A phenylalanine near the C-terminal end of the target, a Tox-MPTase3 domain-containing protein from Rhodobacterales, sat where both helices of a 65-residue minibinder met its surface. All structures and outcomes here are a model's predictions, plausible but never verified by experiment.

Target sequence: MEFGYNMKKDYPRCTTFLQGDLPTMVYDQKAFEAFKKHGEMSDELAKKTLRIGAPPTIRPAFLKEAHGKYYGAGSPKLKDTIFLSTELLAWYEFCEENRNDVLLRKYMLIKTMHEMVHWGDEQDGVDQAPEEGEEFEKEACGYYLFFYRAWAERTEREFRRRFPRAVK

Starting binder: MSEEQKERIRRLVEQMKKVLREMKLSPEDIRFLLEMIRILEHRFLGEEDDPAFPAPYLEYLPKED

Here is the predicted structure of the unmutated complex.
Amino acid sequence: MEFGYNMKKDYPRCTTFLQGDLPTMVYDQKAFEAFKKHGEMSDELAKKTLRIGAPPTIRPAFLKEAHGKYYGAGSPKLKDTIFLSTELLAWYEFCEENRNDVLLRKYMLIKTMHEMVHWGDEQDGVDQAPEEGEEFEKEACGYYLFFYRAWAERTEREFRRRFPRAVK
Amino acid sequence: MSEEQKERIRRLVEQMKKVLREMKLSPEDIRFLLEMIRILEHRFLGEEDDPAFPAPYLEYLPKED
Repeated sequence: MEFGYNMKKDYPRCTTFLQGDLPTMVYDQKAFEAFKKHGEMSDELAKKTLRIGAPPTIRPAFLKEAHGKYYGAGSPKLKDTIFLSTELLAWYEFCEENRNDVLLRKYMLIKTMHEMVHWGDEQDGVDQAPEEGEEFEKEACGYYLFFYRAWAERTEREFRRRFPRAVK
Repeated sequence: MSEEQKERIRRLVEQMKKVLREMKLSPEDIRFLLEMIRILEHRFLGEEDDPAFPAPYLEYLPKED
């Protein structure tokens, strides 16, 4: 993987986390085997893309209905780019409590790998089924971001910490 | 989610909007507030975007080659 300029600039904690932790997914046997299978990747390519210094490039985007997206199947200029939603990235960057949340950390890894599956499938030039990322997720992990109430409370605490005089 | 919790979130959103209108802010703080306002409005309140407080990034749509 690589990181785009805006990813490094605006989401430095996400960048550091993904750079350090994506390589460790080779030791999650269930997730790594699903990743290779659904991304149609050799062991060598799958390991290479999970480490810094190779495609795809991770960039932030505003996405209304998704936490990640790959457009390269229909847009050759974006063939080696995957997007993570600014919503997802903001949750991780926002406060230390979120950055220490095991479910959010796992979700970020799985969502990044989901988009890498689409990228991997496009590299052979064969039409791919649109659900291959979802099949990866089902095999790798079965949980969803459902702690929205806890995140609202964390958001309020961090807002009060940063702007103490704005709240009474 | 209860109506009391929704009302607390509405008050939080209004306080964030007040900070954006009234305080001198770093670019990082502006992005923080705009992103959080939008998440709170969309995910917790089910409300539309407030055009006075736009997302810091436009929706990224691929362009024709």

That residue, Phe159, formed a hydrophobic surface with target Phe163, Phe94 and Trp91, bordered by charged side chains. Each mutant below was built on the working design, meaning the best binder so far, and compared with it.

## Mutant 1: M16I, L40E, F44P

Per the model, M16I, L40E and F44P together probably impaired recognition severely. Binder Met16 had rested on target Phe159, Leu40 had grazed Ala152 and Thr155, and Phe44 had lain against Trp91, Tyr148 and Ala152. The mutant could not be placed reliably. Proline removes the ring and may distort helix 2, while glutamate puts charge near a nonpolar surface, but no single mutation could be blamed.

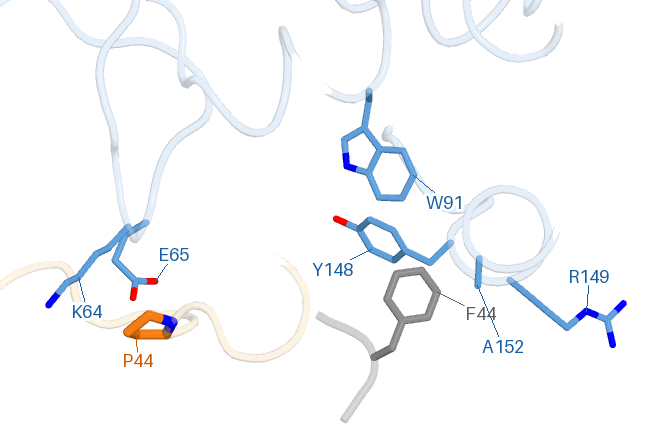
F44P laid onto the earlier pose, with the old side chain gray, the new one orange and target residues, including Trp91, Tyr148 and Ala152, blue. Dashes in these pictures mark polar contacts in a single prediction; a bond that most other predictions lack is treated as absent in the text.

## Mutant 2: E64K

The model suggested that E64K hindered recognition. This position in the binder's tail made no lasting contact as either glutamate or lysine, so the contacts did not explain the loss.

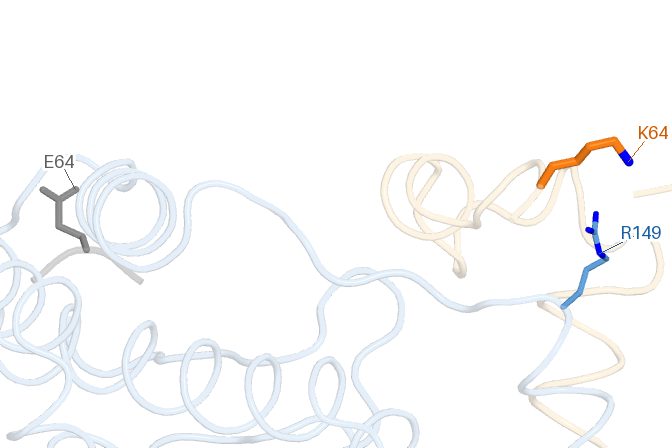
E64K near target Arg149, with the old binder laid onto the new pose.

## Mutant 3: M36R

What M36R did to predicted binding was reduce it sharply. Met36, in the middle of binder helix 2, had nestled against target Ala90, Phe94 and Thr155; with arginine, no dependable complex emerged. Burying a charge in that largely nonpolar spot was probably too costly.

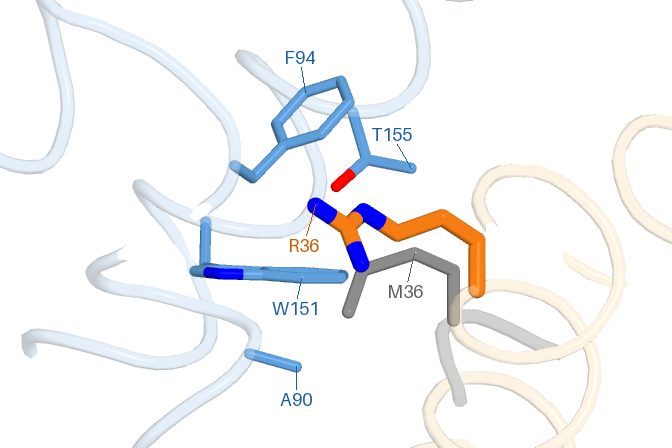
M36R with target Ala90, Phe94, Trp151 and Thr155.

## Mutant 4: V19L, M23W, P62T

With V19L, M23W and P62T, the binder was predicted to hold the target less firmly. In helix 1, Leu19 kept valine's contacts with target Phe159 and Phe163 and added Ala166. In the following loop, Trp23 traded target Phe163 for Arg165 and Ala166, and binder Leu25 also left Phe163. In the tail, Thr62 lost proline's contact with target Tyr71. Uncovering either aromatic ring could have contributed.

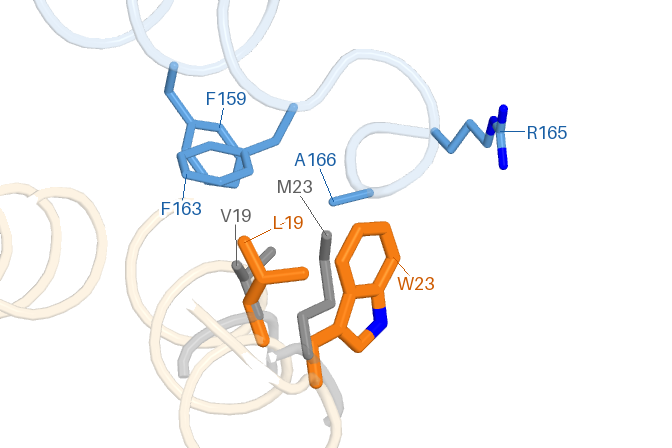
V19L and M23W with target Phe159, Phe163, Arg165 and Ala166.

## Mutant 5: L12D

L12D seemed to hurt modelled binding badly. Leu12 in binder helix 1 had leaned on target Glu156 and Phe159, and the mutant had no trustworthy placement. Aspartate likely both removed hydrophobic cover and repelled Glu156.

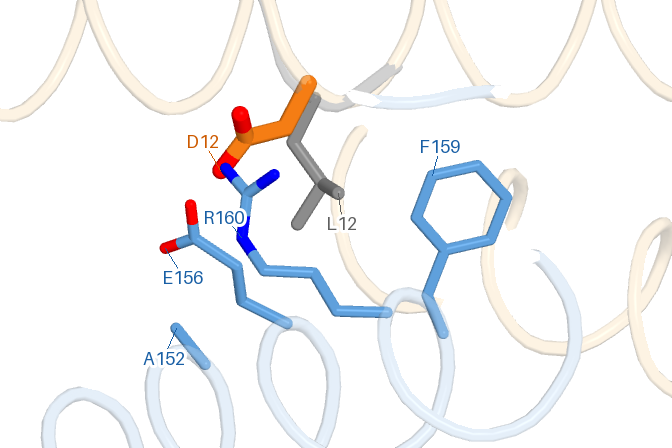
L12D laid onto the earlier pose, with target Ala152, Glu156, Phe159 and Arg160.

## Mutant 6: R43A

For R43A, the direction of predicted binding was downward. Arg43 in binder helix 2 had formed a salt bridge with target Glu87, whereas alanine made no persistent contact. The binder shifted: its Arg31 and His42 hydrogen-bonded to the backbone of target Asp10 and Lys64, respectively, and its Pro62 left Tyr71. The new bonds apparently did not replace the charge pair.

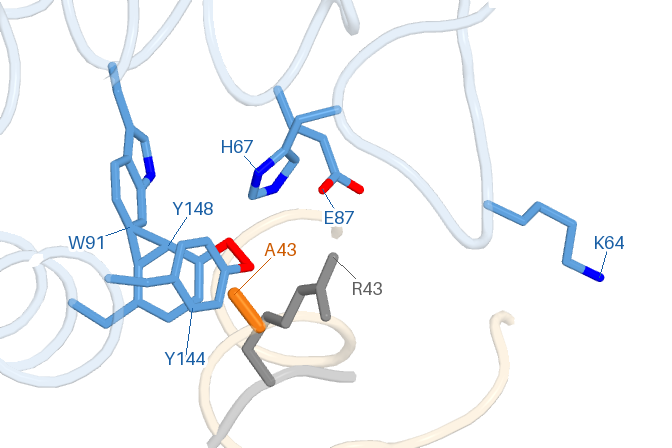
R43A with target residues including Lys64, Glu87, Trp91 and Tyr148.

## Mutant 7: E59D

According to the model, E59D probably enhanced recognition, and this mutant replaced the starting binder as the working design. Neither acid at this loop position engaged the target steadily. Elsewhere, binder Glu28, Arg43 and Pro62 gained contacts with target Phe94, Tyr148 and Phe83, respectively, while Met36 lost Phe94. Any benefit from the shorter side chain was presumably indirect.

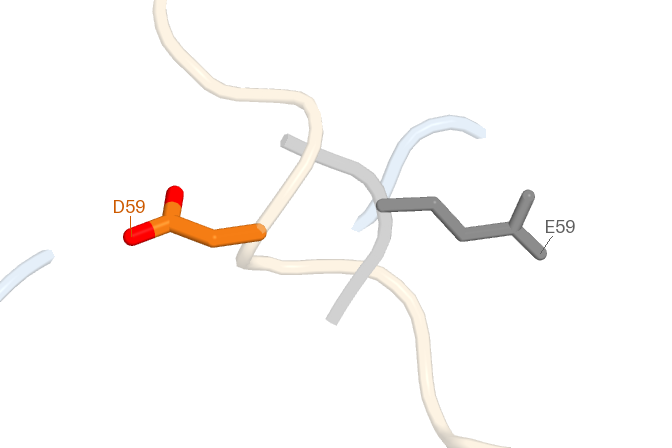
E59D, with the old binder laid onto the new pose and no target residue close enough to draw.

## Mutant 8: E48D

The predictions suggested that E48D hindered recognition. This binder loop residue had no stable target partner in either form. Binder Met36 regained target Phe94, but Gln15 lost Val167, and Glu28 lost both Phe94 and a salt bridge with target Arg13. How the mutation led to these changes was unclear.

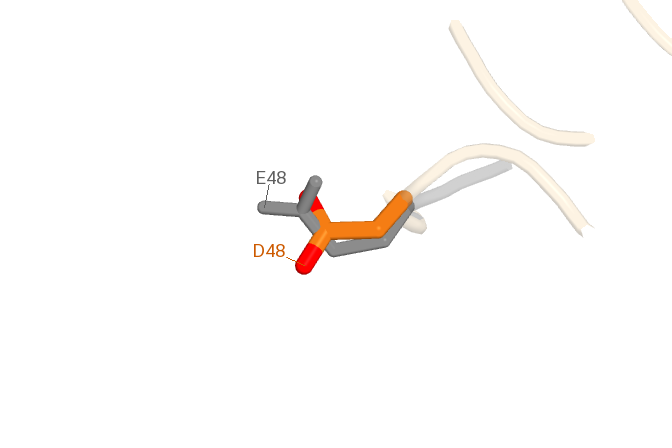
E48D, with the old binder laid onto the new pose and no target residue within drawing range.

## Mutant 9: E35V

Relative to the working design, E35V reduced computed binding. Glu35 in binder helix 2 had hydrogen-bonded to target Tyr11 and lain against Tyr11, Ala90 and Phe94. Valine kept only Ala90, and binder Arg31 also lost Phe94. The site seemed to suit glutamate's reach and polar tip.

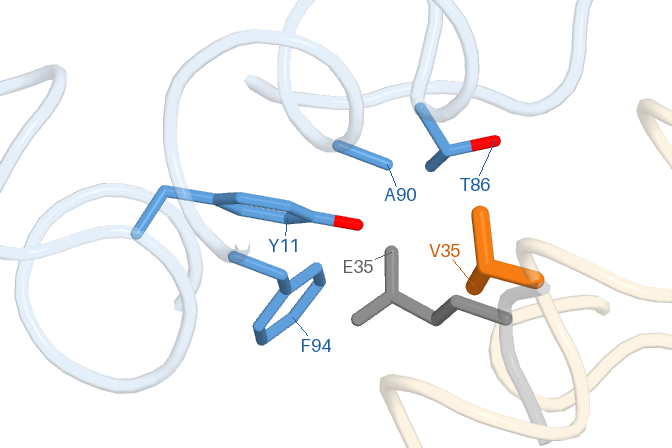
E35V with target Tyr11, Thr86, Ala90 and Phe94.

## Mutant 10: Q15E

With Q15E, the modelled binder held the target less firmly. This helix 1 position stayed on target Phe159 and turned a hydrogen bond with Arg160 into a salt bridge, but lost Val167. Binder Glu28 lost target Arg13, and Glu28 and Arg31 left Phe94 as Met36 returned to it. The new charge pair may have been too little compensation.

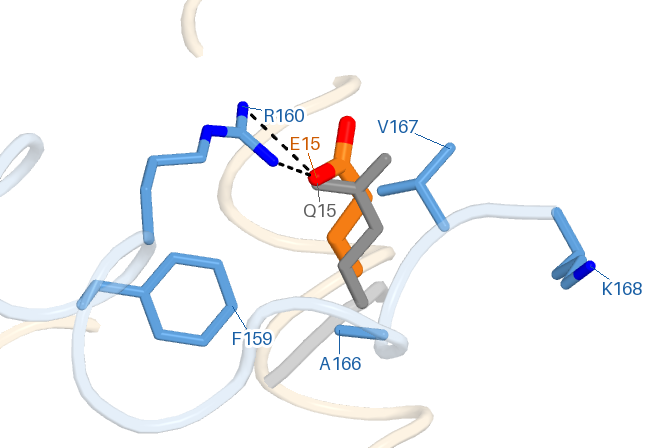
Q15E with target residues including Phe159, Arg160 and Val167.

## Mutant 11: F32Y

F32Y appeared to hurt predicted binding greatly. Phe32 in binder helix 2 had been surrounded by target Phe94, Thr155, Glu158, Phe159, Arg162 and Phe163. Tyrosine retained only Phe94 and Arg162, and neighbouring binder Glu28 and Arg31 lost contacts too. The pocket probably lacked room or a suitable partner for the added hydroxyl.

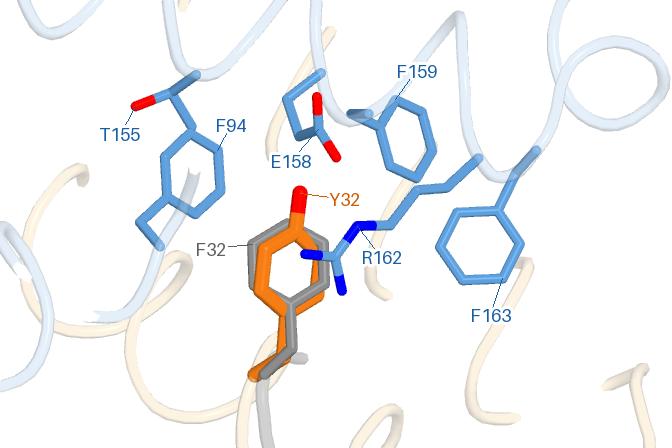
F32Y with target Phe94, Thr155, Glu158, Phe159, Arg162 and Phe163.

## Mutant 12: V13I, Q15E, E48D

For V13I, Q15E and E48D together, predicted binding moved upward, and all three joined E59D in the working design. Binder positions 13 (helix 1) and 48 (loop) had no sustained target contact before or after. Glu15 again paired with target Arg160 and lost Val167, while binder Arg43 gained a hydrogen bond to the backbone of target Lys64.

Q15E and E48D had each been unfavorable alone. Isoleucine may have steadied helix 1, but V13I was never tested separately, so the gain belonged to the combination.

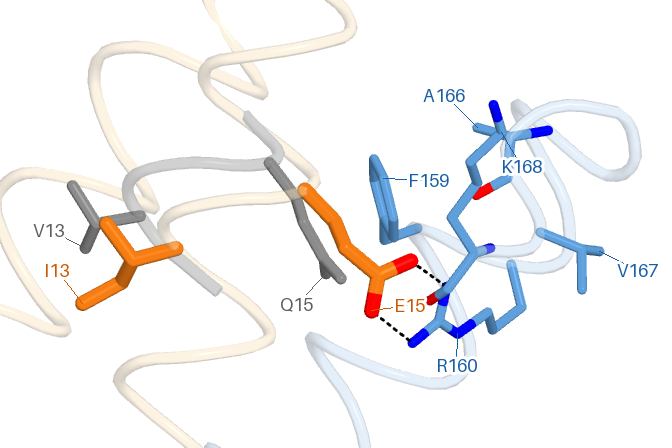
Q15E and V13I with target residues including Phe159, Arg160 and Val167.

## Mutant 13: E28T, D29S, I39V

Per the model, E28T, D29S and I39V, all in helix 2, probably impaired recognition. Thr28 gave up salt bridges to target Arg13 and Arg162, along with the Phe94 contact. Ser29 also lost Arg162 and only brushed Phe163. Val39 still met target Glu87 and Trp91, as isoleucine had. Removing the acids was a plausible cause, though the mutations were not separated.

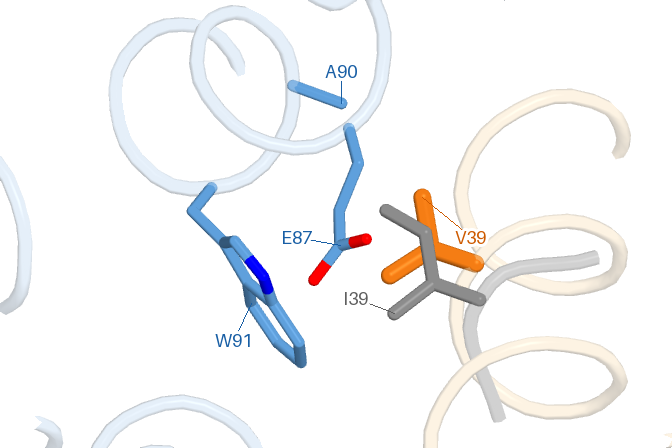
I39V with target Glu87, Ala90 and Trp91.

## Mutant 14: G46D

The model suggested that G46D strongly hindered recognition. Neither residue contacted the target consistently, yet binder Glu28 lost target Arg13, Phe94 and Arg162, while Arg31 gained a hydrogen bond to Tyr11. Glycine just beyond helix 2 may have allowed a turn that aspartate strained, although the contacts could not establish that.

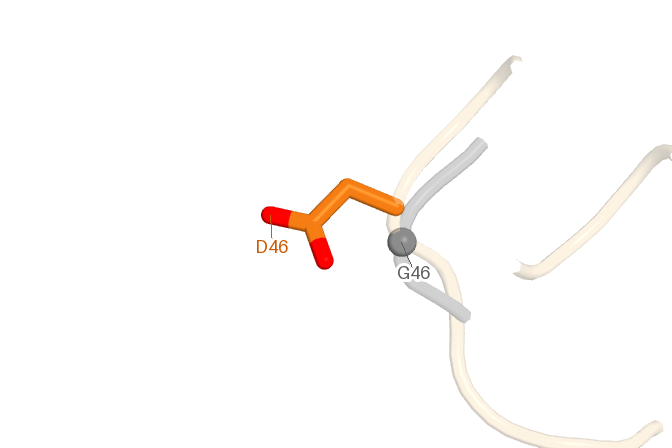
G46D, with no target residue near enough to show.

## Mutant 15: E35V

Repeated on the updated working design, E35V reduced expected binding drastically. Binder Glu35 had still been hydrogen-bonded to target Tyr11 and touching Ala90 and Phe94; this time the valine mutant found no convincing binding arrangement. The size of the penalty apparently depended on the surrounding sequence.

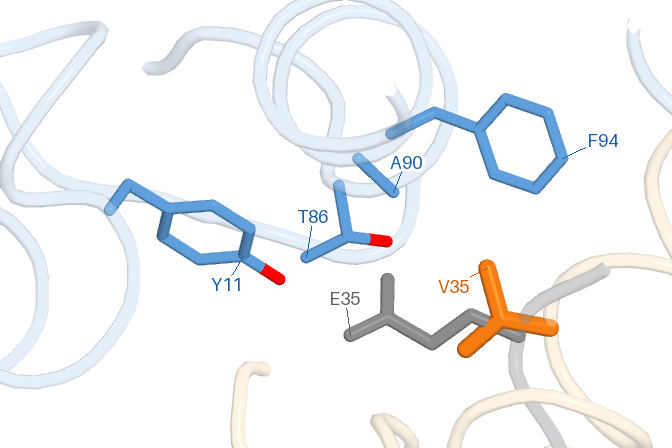
E35V beside target Tyr11, Thr86, Ala90 and Phe94.

## Mutant 16: L33I

With L33I, the binder was predicted to hold the target more firmly, and the mutation was kept. Like leucine, Ile33 in helix 2 sat against target Phe159 and Phe163. Binder Phe32, Met36 and Ile39 picked up target Thr155, Ala152 and Phe94, respectively, while Glu15 lost Phe159 and Glu28 lost Phe94 and Arg162. Moving the side chain's branch point may have seated the helix more snugly.

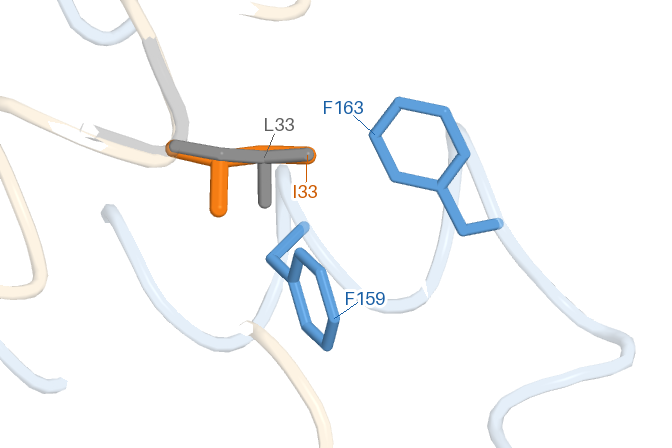
L33I with target Phe159 and Phe163.

## What this target wants

The best design overall carried V13I, Q15E, L33I, E48D and E59D, and was predicted to bind far better than the starting binder.

Final sequence: MSEEQKERIRRLIEEMKKVLREMKLSPEDIRFILEMIRILEHRFLGEDDDPAFPAPYLDYLPKED

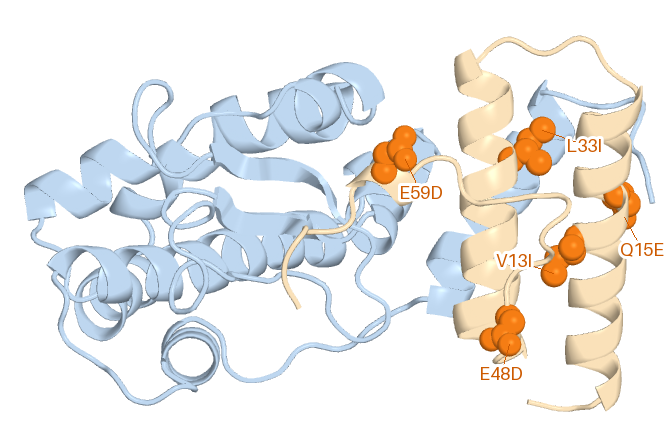
The final complex, with the target pale blue, the binder pale orange and side chains that differ from the start as orange spheres.

The predictions favored a hydrophobic binder face: Leu12, Met16, Val19, Met23, Leu25 and Ile33 over target Phe159 and Phe163, then Phe32, Met36, Ile39 and Phe44 across Phe94, Trp91 and Tyr148. Around it, they favored long polar side chains with matching target partners, especially Glu35 for Tyr11 and Arg43 for Glu87. Binder Arg8, Glu15, Asp29 and Arg31 supplied further salt bridges to target Glu156, Arg160, Arg162 and Asp10, respectively, and the tail added packing through Tyr57, Tyr60 and Pro62.

They disfavored charge at binder positions 12 and 36, tyrosine at 32, short nonpolar replacements at 35 and 43, aspartate in place of Gly46, and lysine at 64. The predicted gains came from conservative mutations that preserved the hydrophobic face, with Glu15 and Asp48 favored only when introduced together with Ile13.